# An antibody Fv against a RelE family toxin

An arginine on a β-strand, flanked by a mix of charged and hydrophobic residues, marks this site on a type II toxin-antitoxin system RelE family toxin from Actinomycetes. All structures and effects described here are computational predictions, not measurements.

Target: MSRFELVRSTTFDKRIRQLDRQVQRRVLVALYELVQLPDPTARLKPLRHSKAGLWRLRVGDYRVIVSVQNSELTVIAIDVGHRSNIYD

Starting Fv: VH: QVQLVESGGGVVQPGRSLRLSCAASGFTISSYWMHWVRQAPGKGLEWVAVMRNDGGSTDYVDSVKGRFTISRDNSKNTLYLQMNRLRAEDTAVYYCARPSGPGSRLRRFGRDFDIGVWGQGTTVTVSS VL: DIQMTQSPSSLSASVGDRVTITCRASQGIVTYVGWYQQKPGKAPKRLIYATSKLQSGVPSRFSGSGSGTEFTLTISSVQPEDFVTYYCLQGEFFTGTFGGGTKVEIK

Numbering is sequential along each chain. Binder residues carry a VH or VL label, and all others belong to the target. Initially, CDR-H3 lies along the strand bearing that arginine, R8, while CDR-L3 covers the helical residues I16, Q24 and L28. Each candidate is built on the running best and compared with it.

## Around R17, R8 and R25

Candidate 1 pairs VH S57D with VH D112E, and computed binding goes up, making it the running best. VH D57 rests against R17, which the serine only grazes, and the longer VH E112 keeps the salt bridge to R8. VH R52 also stops crowding the like-charged R17. Better charge matching may help, though neither mutation is tested alone.

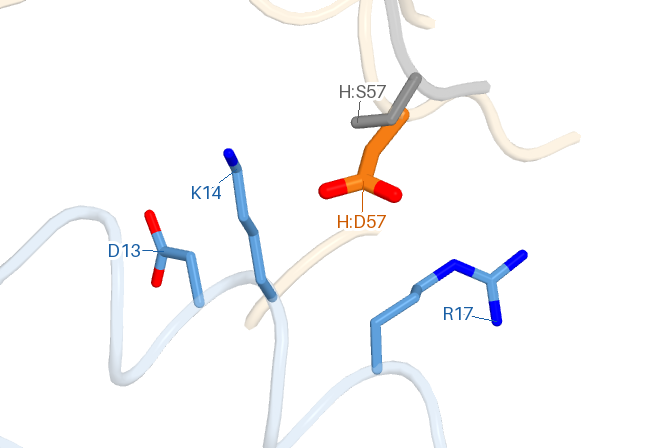
VH S57D, with the old side chain gray, the new one orange, and target D13, K14 and R17 blue. These views use one predicted model apiece and draw its polar contacts as dashes; the discussion ignores those that don't recur across predictions.

Candidate 2, VL G28D, is predicted to be strongly damaging. The glycine's backbone hydrogen bond to R25 gives way to one with R21 and a salt bridge to R25. Meanwhile, CDR-H3 loses backbone hydrogen bonds to T10 and R8, suggesting that the new pairing disturbs the fit elsewhere.

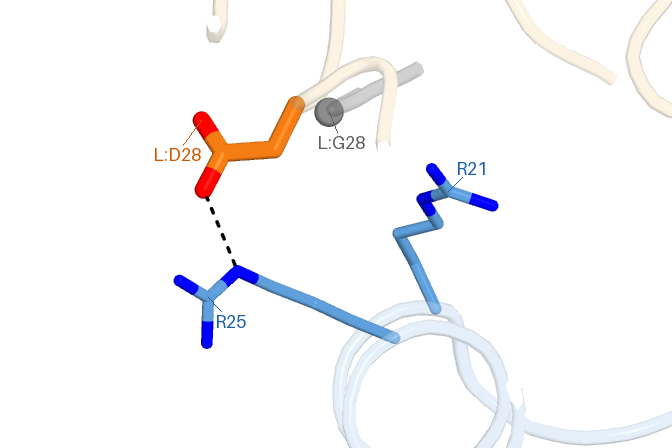
VL G28D near target R21 and R25, with the old binder overlaid on the new pose.

Candidate 3, VH R107Q, is predicted to be beneficial and becomes the running best. Glutamine preserves the backbone hydrogen bond and packing with R8 but gives up a salt bridge to D13. Removing a positive charge from beside R8 plausibly outweighs that loss.

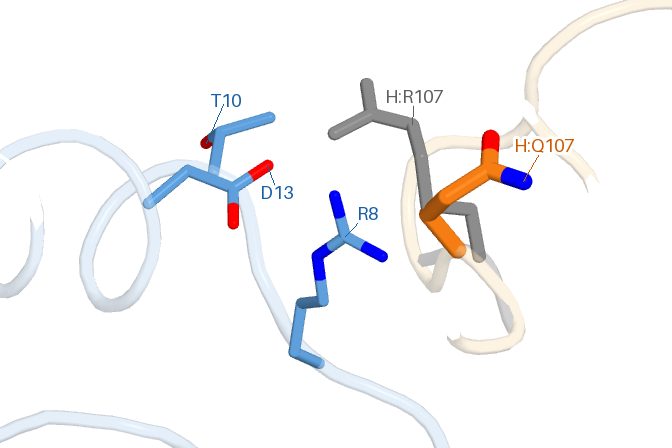
VH R107Q beside target R8, T10 and D13.

## The surface around L28

Candidate 4 combines VH Q107R, VL V30S and VL E92F, and computed binding goes down sharply. The arginine recovers its D13 salt bridge, but VL S30 loses the valine's packing against L28 and Y32. VL F92 touches L28 without the glutamate's salt bridge to R25. Undoing the previous gain probably contributes to the drop.

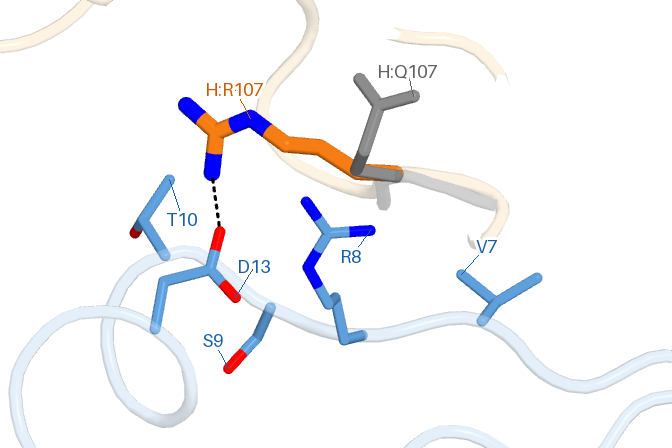
VH Q107R among target R8, S9, T10 and D13.

Candidate 5, with VH D57G, VH F109Y and VL F93I, is predicted to be highly deleterious. Glycine forfeits the salt bridge that VH D57 now makes with R17. VH Y109 gains a backbone hydrogen bond to L6 but leaves V7 and F12, while the smaller VL I93 leaves F12 and Q24. Any of these losses could matter.

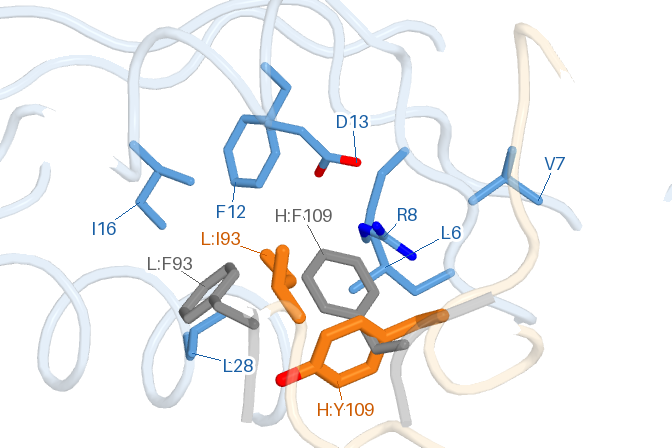
VH F109Y and VL F93I with target L6, R8, F12, I16 and L28.

Candidate 6 carries VL V30T, and computed binding goes down steeply. Threonine has valine's shape with a hydroxyl replacing one methyl, and like serine it loses the packing on L28 and Y32. This spot appears to prefer a nonpolar side chain.

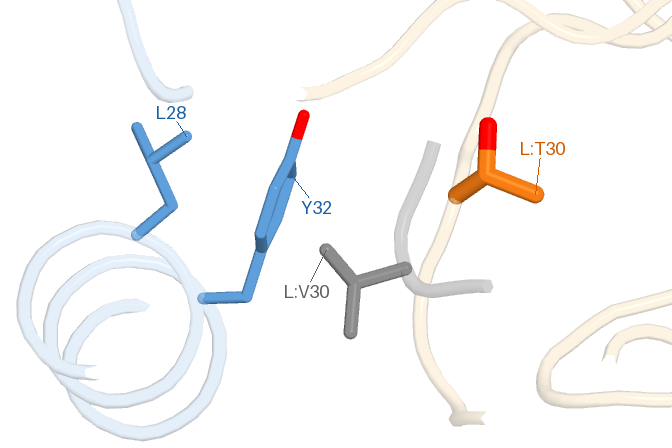
VL V30T near target L28 and Y32.

Candidate 7 brings together VH F109H, VL T31N and VL E92F and is predicted to be advantageous, so all three join the running best. VH H109 trades packing on V7 and F12 for hydrogen bonds to R8 and the L6 backbone. VL N31 loses contact with target Y32, while VL F92 covers L28 and Y32 at the cost of the R25 salt bridge. Credit cannot be divided, especially as VL F92 and the L6 bond each also occur in a rejected candidate.

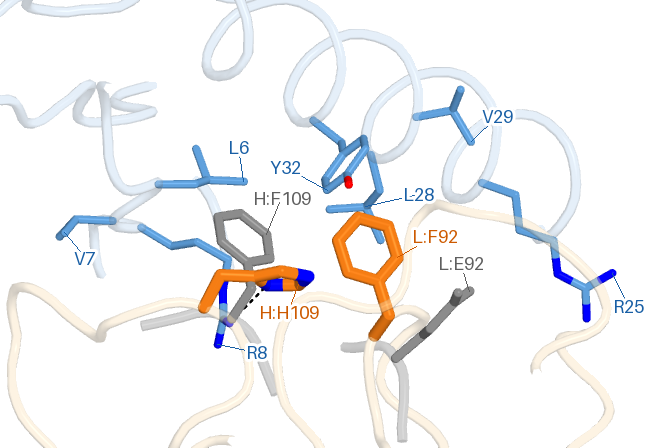
VH F109H and VL E92F with target L6, R8, R25, L28 and Y32.

## The strand and the neighboring charged helix

Candidate 8, VH R108L with VL G28P, is predicted to be severely damaging. Leucine cannot maintain the salt bridge to E5 and lies against R8 instead. Proline, which restricts the backbone, loses the glycine's hydrogen bond to target Y32. Either change could be responsible.

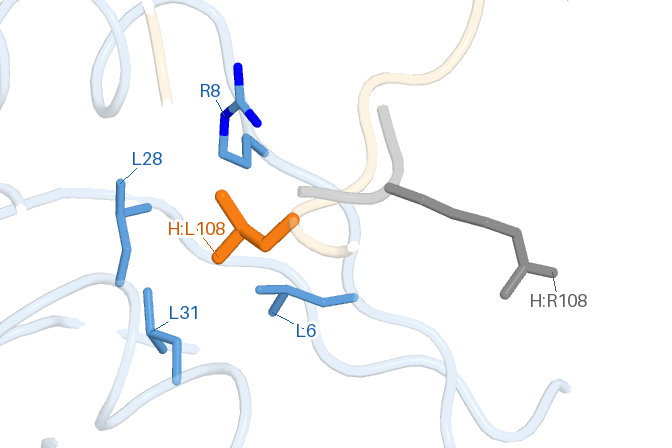
VH R108L near target L6, R8 and L28, with the old binder overlaid on the new pose.

Candidate 9 makes VH R52Y, VH H109F and VH E112D, and computed binding goes down a long way. Tyrosine exchanges the D13 salt bridge for packing on R17. Phenylalanine regains V7 and F12 but loses the histidine's hydrogen bonds, while aspartate still pairs with R8. The lost polar contacts may explain the result, although new ones form elsewhere.

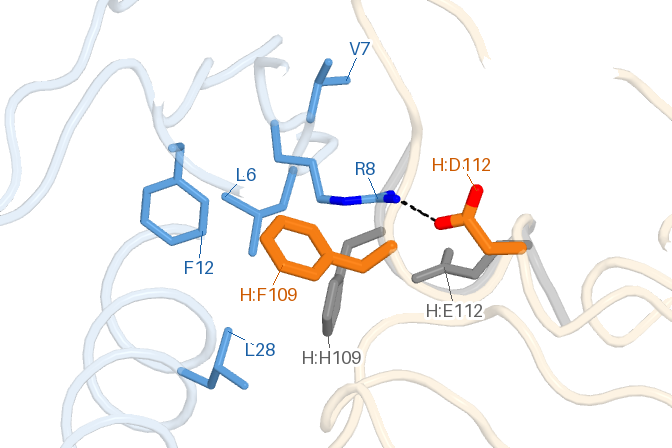
VH H109F and VH E112D with target L6, V7, R8, F12 and L28.

Candidate 10, VH D57R with VH D59Y, is predicted to be strongly deleterious. Both aspartates contact R17, VH D59 through a salt bridge. With them replaced, the Fv shifts: the arginine reaches E5, E72 and T74, and the tyrosine meets E72. An acidic CDR-H2 may help hold the original orientation.

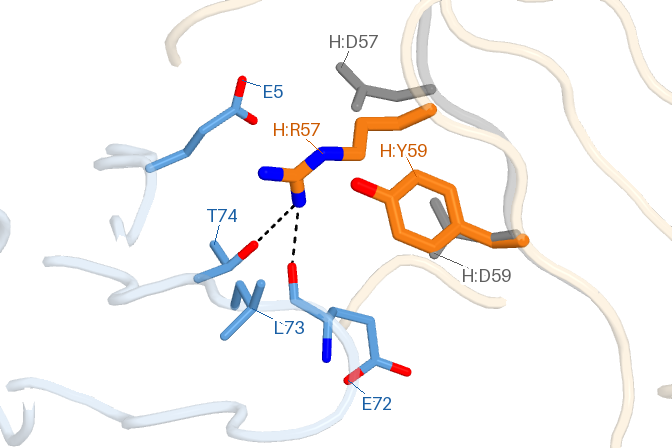
VH D57R and VH D59Y near target E5, E72 and T74, with the old binder overlaid on the new pose.

Candidate 11 is VH G110A, and computed binding goes down sharply. Glycine only brushes R8, and alanine makes no lasting contact, so direct interactions explain little. VH H109 loses L28 and VL Y32 loses E5, hinting that the added methyl disturbs the loop.

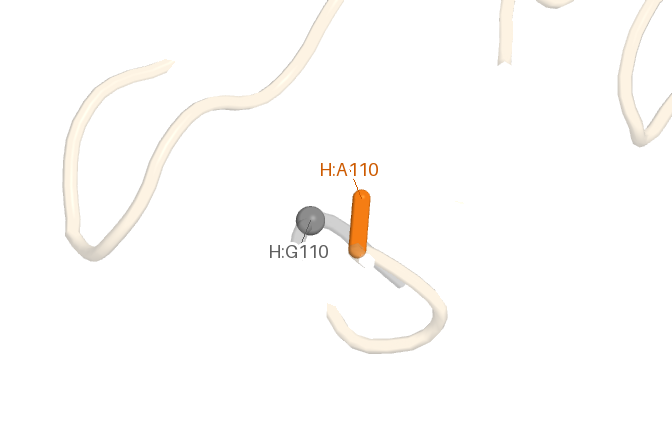
VH G110A, with no target residue close enough to draw.

Candidate 12, VH L106I, is predicted to be highly damaging. Packing moves from S9 to V7, while other binder residues lose contacts with L28 and Y32. Isoleucine is leucine's size but branches nearer the backbone, so shape seems to matter here.

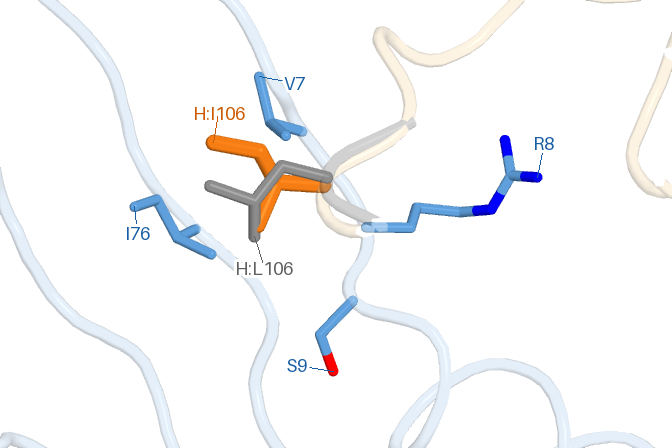
VH L106I beside target V7, R8, S9 and I76.

Candidate 13 introduces VH R108S, and computed binding goes down steeply. Serine hydrogen bonds to E5 but cannot reproduce arginine's packing and salt bridge. Together with the earlier leucine variant, this suggests that E5 calls for a long, positive partner.

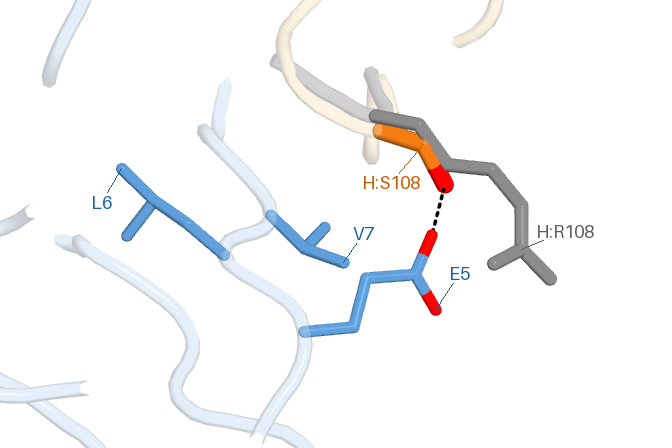
VH R108S beside target E5, L6 and V7.

Candidate 14, VH R52N, is predicted to be neutral, and the running best keeps its arginine. Asparagine loses the D13 salt bridge and forms no stable replacement. That ion pair appears dispensable, perhaps because water serves both charges about as well.

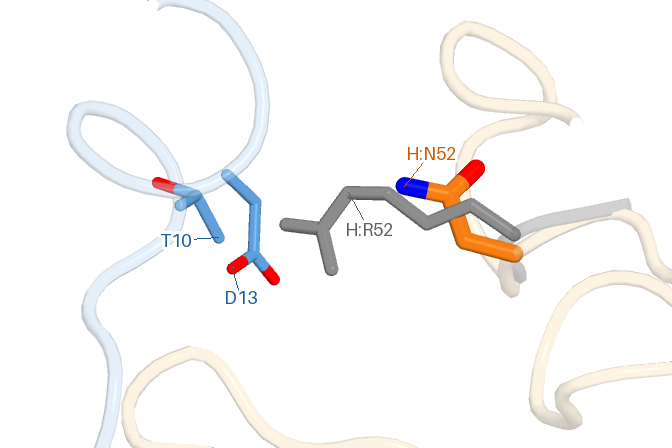
VH R52N near target T10 and D13.

Candidate 15 carries VH L106N, and computed binding goes down. Like isoleucine, asparagine contacts V7 instead of S9, yet this polar residue costs less. Leucine's advantage therefore seems to lie more in its fit than in hydrophobicity alone.

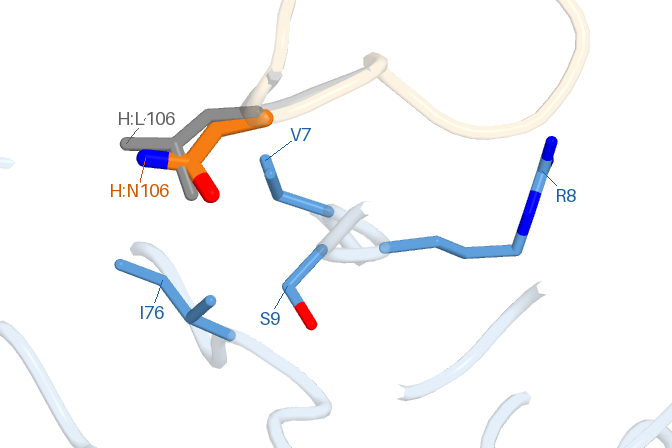
VH L106N beside target V7, R8, S9 and I76.

## CDR-L3 and the helices

Candidate 16, VL F93Y with VL F94Q, is predicted to be deleterious. VL Y93 keeps L28 but moves from R25 and V29 toward R8, I16 and D13, hydrogen bonding to the D13 backbone. VL Q94 merely skims R17, whereas phenylalanine covers R8, I16, R17 and L28. The new bond probably cannot repay the lost aromatic packing.

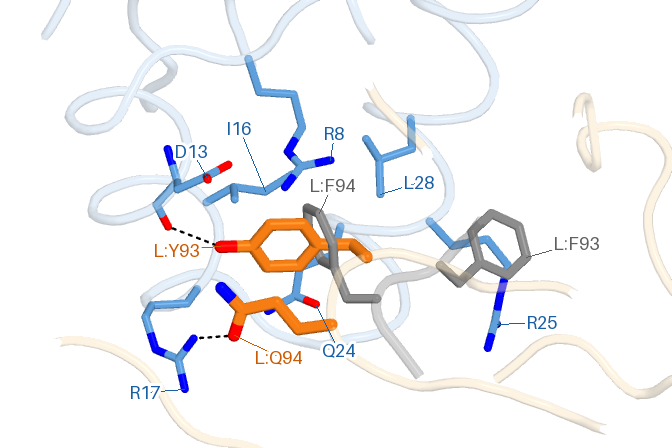
VL F93Y and VL F94Q among target R8, D13, I16, R17 and L28.

## The whole interface

Candidate 7 is the best overall, with computed binding far above that of the starting Fv. It carries VH S57D, VH R107Q, VH F109H, VH D112E, VL T31N and VL E92F.

Final Fv: VH: QVQLVESGGGVVQPGRSLRLSCAASGFTISSYWMHWVRQAPGKGLEWVAVMRNDGGDTDYVDSVKGRFTISRDNSKNTLYLQMNRLRAEDTAVYYCARPSGPGSRLQRHGREFDIGVWGQGTTVTVSS VL: DIQMTQSPSSLSASVGDRVTITCRASQGIVNYVGWYQQKPGKAPKRLIYATSKLQSGVPSRFSGSGSGTEFTLTISSVQPEDFVTYYCLQGFFFTGTFGGGTKVEIK

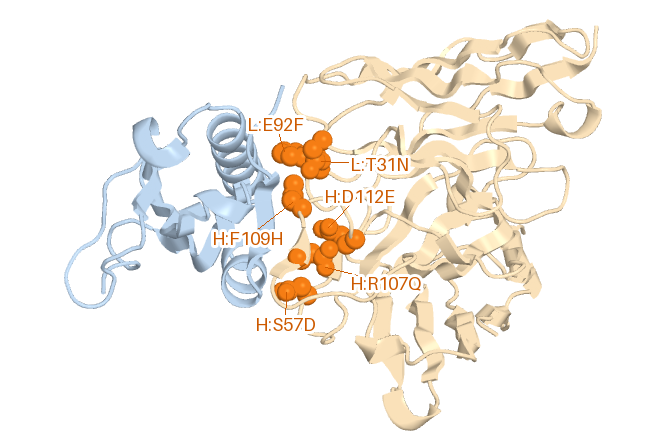
The final complex, with the target pale blue, the binder pale orange and mutated side chains as orange spheres.

Along the strand, the predictions favor a CDR-H3 that pairs with the target backbone and complements its charges: positive VH R108 at E5, with uncharged VH Q107 and acidic VH E112 at R8. They also favor leucine at VH 106 against S9 and glycine at VH 110. Hydrogen-bonding VH H109 is supported only in combination with other mutations.

On the helices, they favor acidic VH D57 and VH D59 facing R17, and aromatic VL F92, VL F93 and VL F94 around L28, although this evidence also comes from combined mutations. The salt bridge from VH R52 to D13 looks optional. The changes to avoid, by these predictions, are a positive charge at VH 107, small polar residues at VL 30, replacements for VH L106 or VH R108, and added side chains at VL G28 or VH G110.